The target is a LysR family substrate-binding domain-containing protein from Actinomycetes, and the sequence used may represent a single domain. Its site combines a helix bearing aromatic side chains with largely hydrophobic strands, bordered by polar and charged residues.

Target sequence: MTGSETSPSFRLAYVPGVTPTKWVRTWNERLPDIPLTLVPVTPAEAPAVLRDGGADAGLVRLPVDRTYFSAIPLYTETTVVVAPKDHLVAAADEVTAEDLADDIVLHPLDDVLAWEQRPGLPARERPATTADAIELVAAGIGLLVVPQSLARLHHRKDLTYRPVVEAPESGVALAWPEERTTDMVEDF

Starting minibinder, 64 residues: SRSREELREMLKEAQENPKEYIKKYGSEELRKAFENGDEDEAIEELIFFAIQLYLELLRELKKQ

The binder met this site mainly through its fourth helix, with support from its first. Every structure and binding effect below is a prediction from modeling, and none was measured. At each step, swaps were made in the best design so far, the incumbent.

## Step 1: Positions 48, 51 and 55

Relative to the starting design, changing phenylalanine 48 to histidine, isoleucine 51 to leucine and leucine 55 to lysine made the predicted interaction far weaker. The original residues had covered a hydrophobic target patch including Phe10, Leu12, Trp23 and Trp27. Histidine and lysine may have been too polar for it, but the variant could not be placed reliably, leaving the cause uncertain. The starting design was kept.

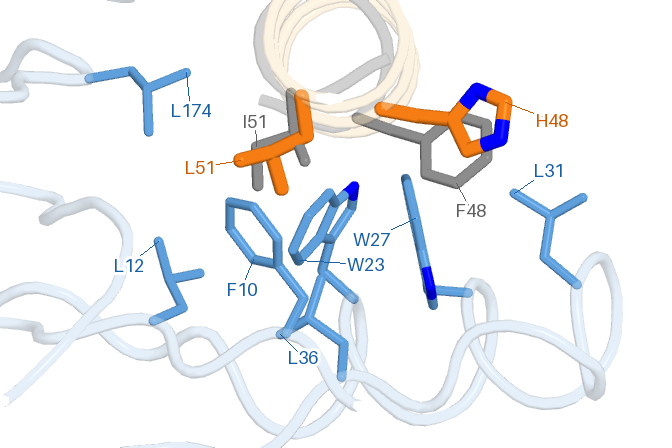
Isoleucine 51 to leucine and phenylalanine 48 to histidine, with old side chains gray, new ones orange, and target residues, including Phe10, Trp23 and Trp27, blue. Dashes in these pictures mark polar contacts in a single prediction; the description keeps to bonds found in a majority of the models.

## Step 2: Position 52

Computed affinity after changing glutamine 52 to glutamate turned out higher. Glutamine had rested against target Leu31, whereas glutamate only grazed target Arg30. A negative charge near that arginine may have helped, although no salt bridge appeared and the contacts did not clearly explain the gain. This variant became the incumbent.

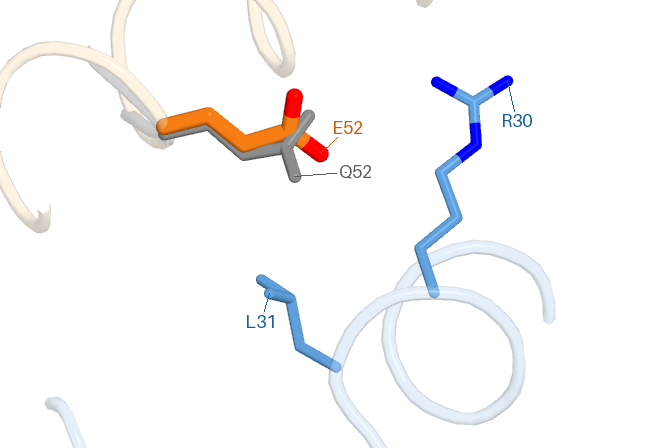
Glutamine 52 to glutamate, beside target Arg30 and Leu31.

## Step 3: Positions 51, 52 and 54

Changing isoleucine 51 to phenylalanine, glutamate 52 to serine and tyrosine 54 to leucine was strongly unfavorable for predicted binding. Phenylalanine reached more hydrophobic surface, while serine made no lasting contact. Leucine kept only target Trp176 among the tyrosine's partners, losing hydrogen bonds to the target's Asp56 backbone and Arg180. That loss plausibly contributed, and the swaps were discarded.

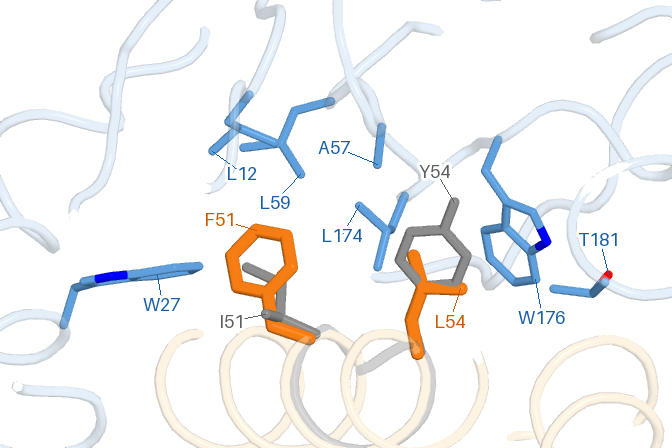
Tyrosine 54 to leucine and isoleucine 51 to phenylalanine, with target Trp27, Leu174 and Trp176.

## Step 4: Positions 50, 51 and 61

Swapping alanine 50 to arginine, isoleucine 51 to tryptophan and leucine 61 to tyrosine left a far weaker predicted binder. The binder's small Ala50 had fitted against target Ile72 and Leu174, and its Ile51 against target Trp27 and Leu174. Larger replacements, one charged, probably crowded this surface, though no dependable bound structure emerged. The incumbent stood.

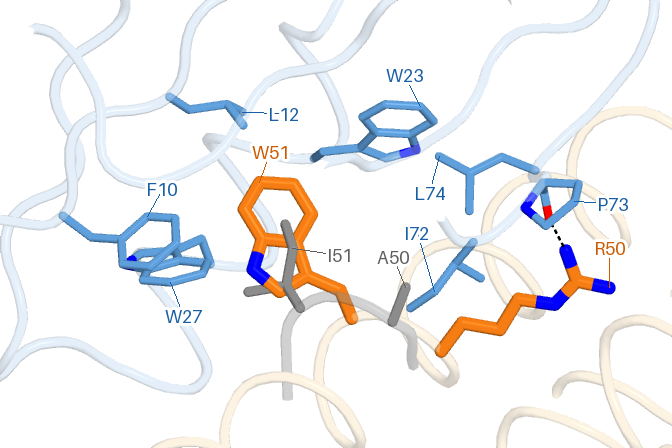
Isoleucine 51 to tryptophan and alanine 50 to arginine, with target Trp27, Ile72 and Leu74.

## Step 5: Positions 15, 44 and 54

Introducing glutamine 15 to histidine, glutamate 44 to proline and tyrosine 54 to isoleucine sharply lowered predicted binding. All three original residues had made hydrogen bonds, with target partners including the Ala71 backbone, Thr26 and the Asp56 backbone, respectively. Proline may also have distorted the fourth helix. Without a reliable bound structure the cause remained open, and nothing was carried forward.

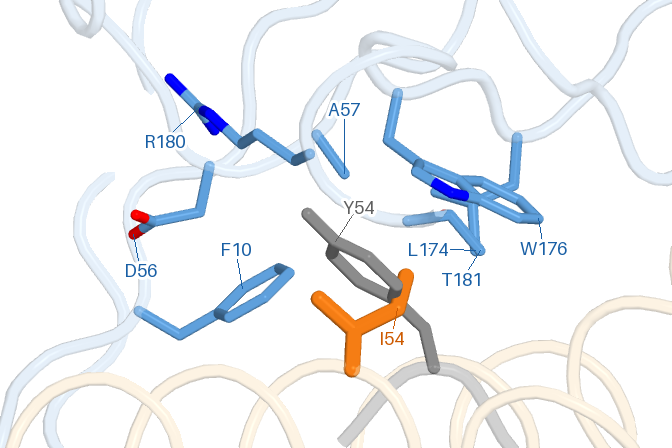
Tyrosine 54 to isoleucine, with target Phe10, Asp56 and Trp176.

## Step 6: Positions 9, 48 and 57

The variant changing glutamate 9 to lysine, phenylalanine 48 to isoleucine and leucine 57 to isoleucine was predicted to bind about as well as the incumbent. Binder position 9 stayed off the interface, and position 57 traded target Thr181 for Met184. Binder Ile48 retained target Thr26 and Trp27 while losing Trp23 and Arg30, suggesting that the aromatic ring was dispensable. The incumbent remained.

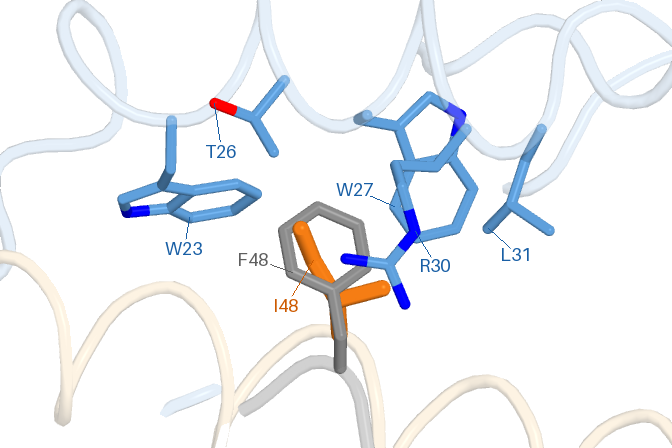
Phenylalanine 48 to isoleucine, with target Trp23, Thr26 and Trp27.

## Step 7: Positions 4, 48 and 57

Relative to the incumbent, changing arginine 4 to histidine, phenylalanine 48 to methionine and leucine 57 to tyrosine made the modeled interaction neither clearly stronger nor weaker. Histidine lost a salt bridge to target Asp187, while tyrosine gained a hydrogen bond to target Glu179, perhaps compensating. Methionine, like isoleucine before it, lay against target Thr26 and Trp27. No swap was retained.

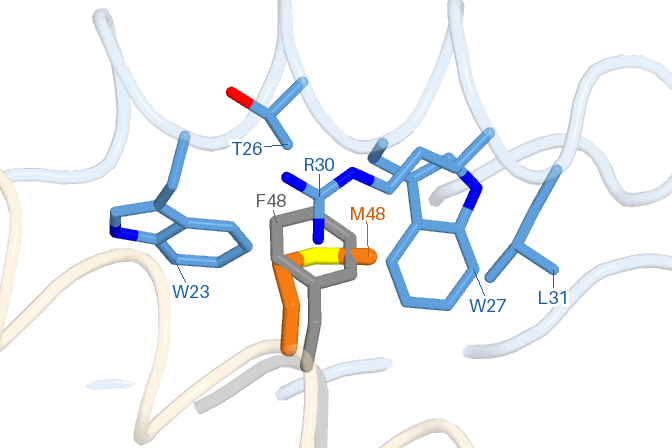
Phenylalanine 48 to methionine, with target Thr26, Trp27 and Arg30.

## Step 8: Positions 47, 48 and 54

Predicted affinity after changing isoleucine 47 to valine, phenylalanine 48 to isoleucine and tyrosine 54 to phenylalanine turned out much lower. Valine still met target Trp23, but isoleucine touched only target Thr26. Lacking a hydroxyl, binder Phe54 lost the hydrogen bonds to the target's Asp56 backbone and Arg180. Either loss could have mattered, and the incumbent was kept.

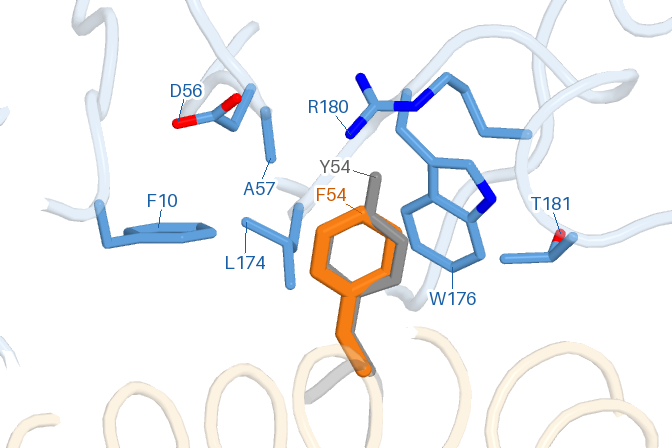
Tyrosine 54 to phenylalanine, with target Asp56, Trp176 and Arg180.

## Step 9: Positions 46, 47, 48 and 51

Changing leucine 46 to glutamate, isoleucine 47 to valine, phenylalanine 48 to isoleucine and isoleucine 51 to methionine was favorable for computed binding. Binder Ile51 had contacted target Trp27 and Leu174; methionine also reached target Phe10, Leu12 and Leu36. Its longer, flexible chain may have filled this hydrophobic pocket better, although its effect was not isolated.

Glutamate, like the leucine it replaced, just brushed target Leu74. All four swaps entered the incumbent. Because the binder's Val47 and Ile48 were tolerated here, suspicion for the previous result shifted toward its Phe54.

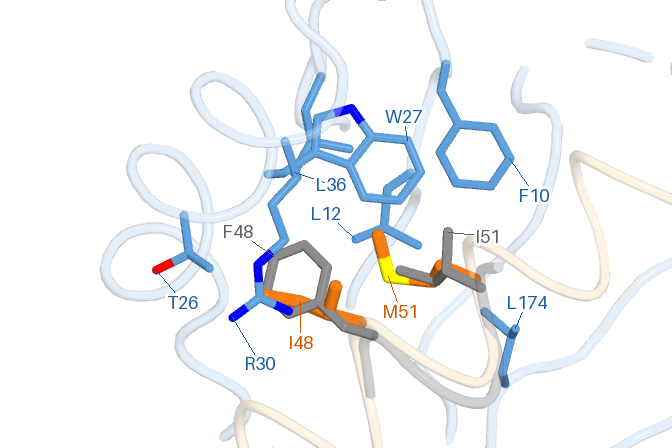
Isoleucine 51 to methionine and phenylalanine 48 to isoleucine, with target Phe10, Leu12, Trp27 and Leu36.

## Step 10: Position 54

Swapping tyrosine 54 to phenylalanine alone left a weaker predicted binder. The ring still lay against target Phe10, Ala57 and Trp176, but lost the contact with target Thr181 and the hydrogen bond to the target's Asp56 backbone. Since only the hydroxyl was removed, the result suggested that this polar anchor mattered beyond ring packing. Tyrosine stayed.

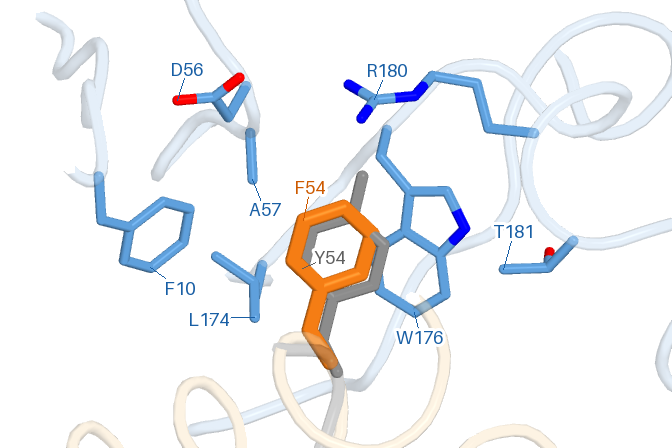
Tyrosine 54 to phenylalanine, with target Phe10, Asp56, Ala57 and Thr181.

## Step 11: Positions 8, 46 and 59

Introducing arginine 8 to glutamate, glutamate 46 to tyrosine and arginine 59 to glutamate greatly lowered expected binding. In the binder's first helix, Arg8 had hydrogen-bonded to the target's Thr181 backbone and lain against its Asp183. Glutamate put a negative charge beside that aspartate, probably causing repulsion. Binder position 59 also lost target Ile34, while the tyrosine gained target Ile72. The set was rejected.

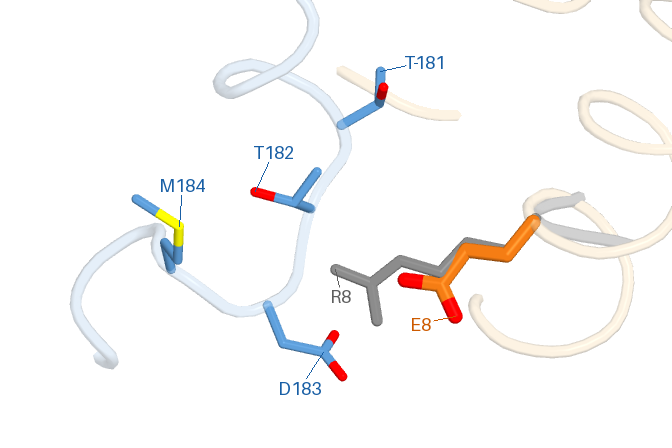
Arginine 8 to glutamate, with target Thr181 and Asp183.

## Step 12: Position 40

The aspartate 40 to glutamate variant, set against the incumbent, was a roughly equivalent binder in the prediction. Aspartate had made no persistent contact, whereas the longer glutamate formed a salt bridge with target Lys22. Exposed ion pairs often add little because water competes for both charges, which may have applied here. Aspartate was kept.

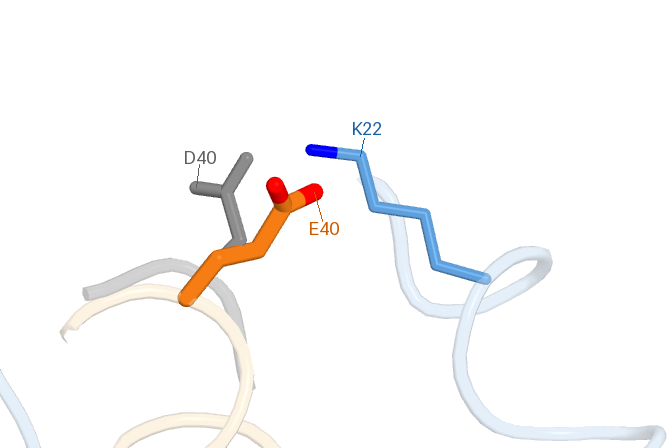
Aspartate 40 to glutamate, beside target Lys22.

## Step 13: Positions 41, 44 and 57

Relative to the incumbent, changing glutamate 41 to lysine, glutamate 44 to aspartate and leucine 57 to valine left the predicted interaction about the same. Binder position 44 exchanged a hydrogen bond to target Thr26 for one to target Trp23 and a salt bridge with target Lys22. The new lysine found no stable partner, and valine scarcely reached target Thr181. Gains and losses may have balanced; the incumbent stood.

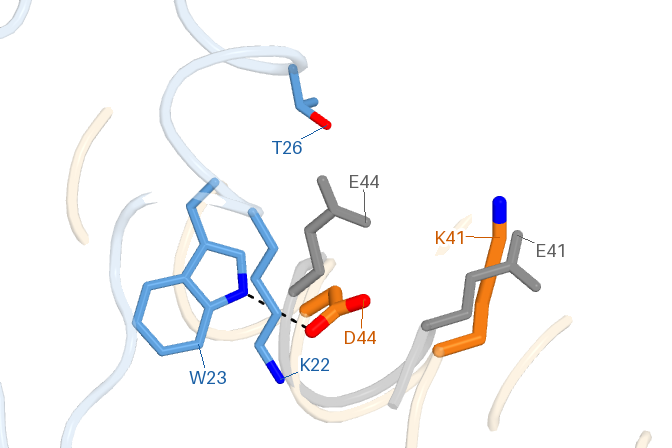
Glutamate 44 to aspartate and glutamate 41 to lysine, with target Lys22, Trp23 and Thr26.

## Step 14: Positions 43, 44 and 52

Modeled affinity after changing isoleucine 43 to leucine, glutamate 44 to aspartate and glutamate 52 to alanine turned out higher. Leucine kept target Tyr75 and added Trp23 and Leu74, aspartate again engaged target Lys22 and Trp23, and alanine retained target Trp27. Binder Lys19, in a loop, gained a hydrogen bond to the target's Leu74 backbone.

Aspartate had brought no net gain in the previous combination, so leucine or alanine may have contributed. A charge at binder position 52 was evidently not essential. All three swaps were carried forward.

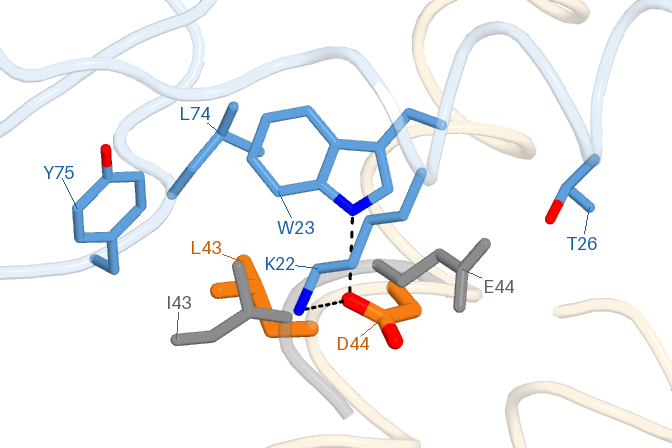
Glutamate 44 to aspartate and isoleucine 43 to leucine, with target Lys22, Trp23, Leu74 and Tyr75.

## Step 15: Position 54

Changing tyrosine 54 to isoleucine alone was strongly unfavorable for predicted binding. Isoleucine still touched target Phe10, Ala57 and Trp176, but lost the hydrogen bond to the target's Asp56 backbone. The binder shifted, losing packing against target Ser70, Ala71 and Pro73. The penalty exceeded that seen earlier with phenylalanine, suggesting that the ring helped seat the binder. Tyrosine was retained.

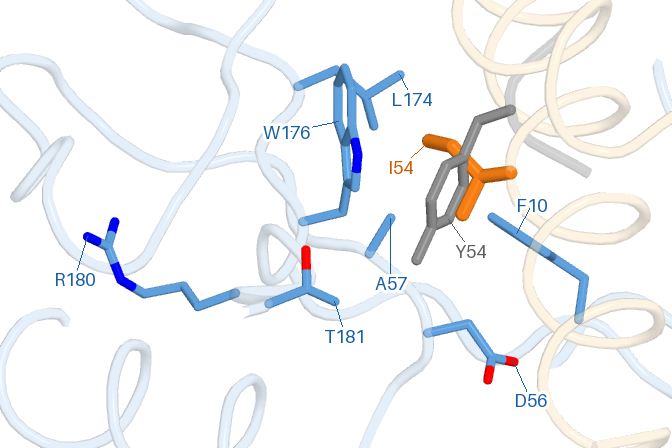
Tyrosine 54 to isoleucine, with target Phe10, Asp56, Leu174 and Trp176.

## Step 16: Positions 19, 43, 48 and 59

Swapping lysine 19 to asparagine, leucine 43 to tyrosine, isoleucine 48 to phenylalanine and arginine 59 to isoleucine left a much weaker predicted binder. Binder positions 19 and 43 both lost target Leu74, although tyrosine hydrogen-bonded to target Tyr75. Phenylalanine traded target Trp23 for Arg30 and Leu31, and the new isoleucine only skimmed target Ile34. Since phenylalanine had been tolerated earlier, the other swaps or their combination seemed likelier causes. None was kept.

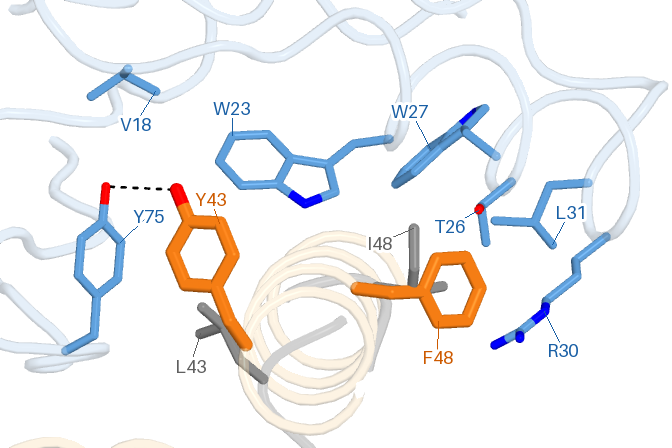
Isoleucine 48 to phenylalanine and leucine 43 to tyrosine, with target Trp23, Trp27 and Tyr75.

## The resulting design

The best design came from step 14 and was predicted to bind far better than the start. It differed by carrying Leu43, Asp44, Glu46, Val47, Ile48, Met51 and Ala52.

Final sequence: SRSREELREMLKEAQENPKEYIKKYGSEELRKAFENGDEDEALDEEVIFAMALYLELLRELKKQ

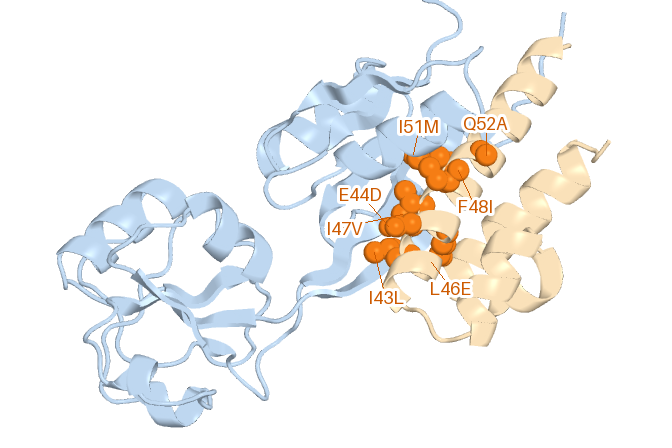
The final complex, with the target pale blue, the binder pale orange and side chains differing from the start as orange spheres.

The predictions most clearly favored tyrosine at binder position 54, with its ring against target Phe10 and Trp176 and a hydrogen bond to the target's Asp56 backbone. In combination, they also favored flexible, hydrophobic methionine at binder position 51, and aliphatic residues at 43, 47 and 48 around target Trp23. Binder position 57 appeared permissive.

Around this core, the favored binder placed Asp44 beside target Lys22, Glu45 beside target Arg30 and Arg8 beside target Asp183, while its Gln15 and Lys19 hydrogen-bonded to the target's strand backbone. An extra salt bridge from binder position 40 brought no clear predicted benefit.

The predictions argued against replacing the binder's Tyr54. Less certainly, because the swaps came in groups, they disfavored an acid at binder position 8, proline at 44, bulky residues at 50 and 51, and polar residues at 48 and 55 over the hydrophobic patch.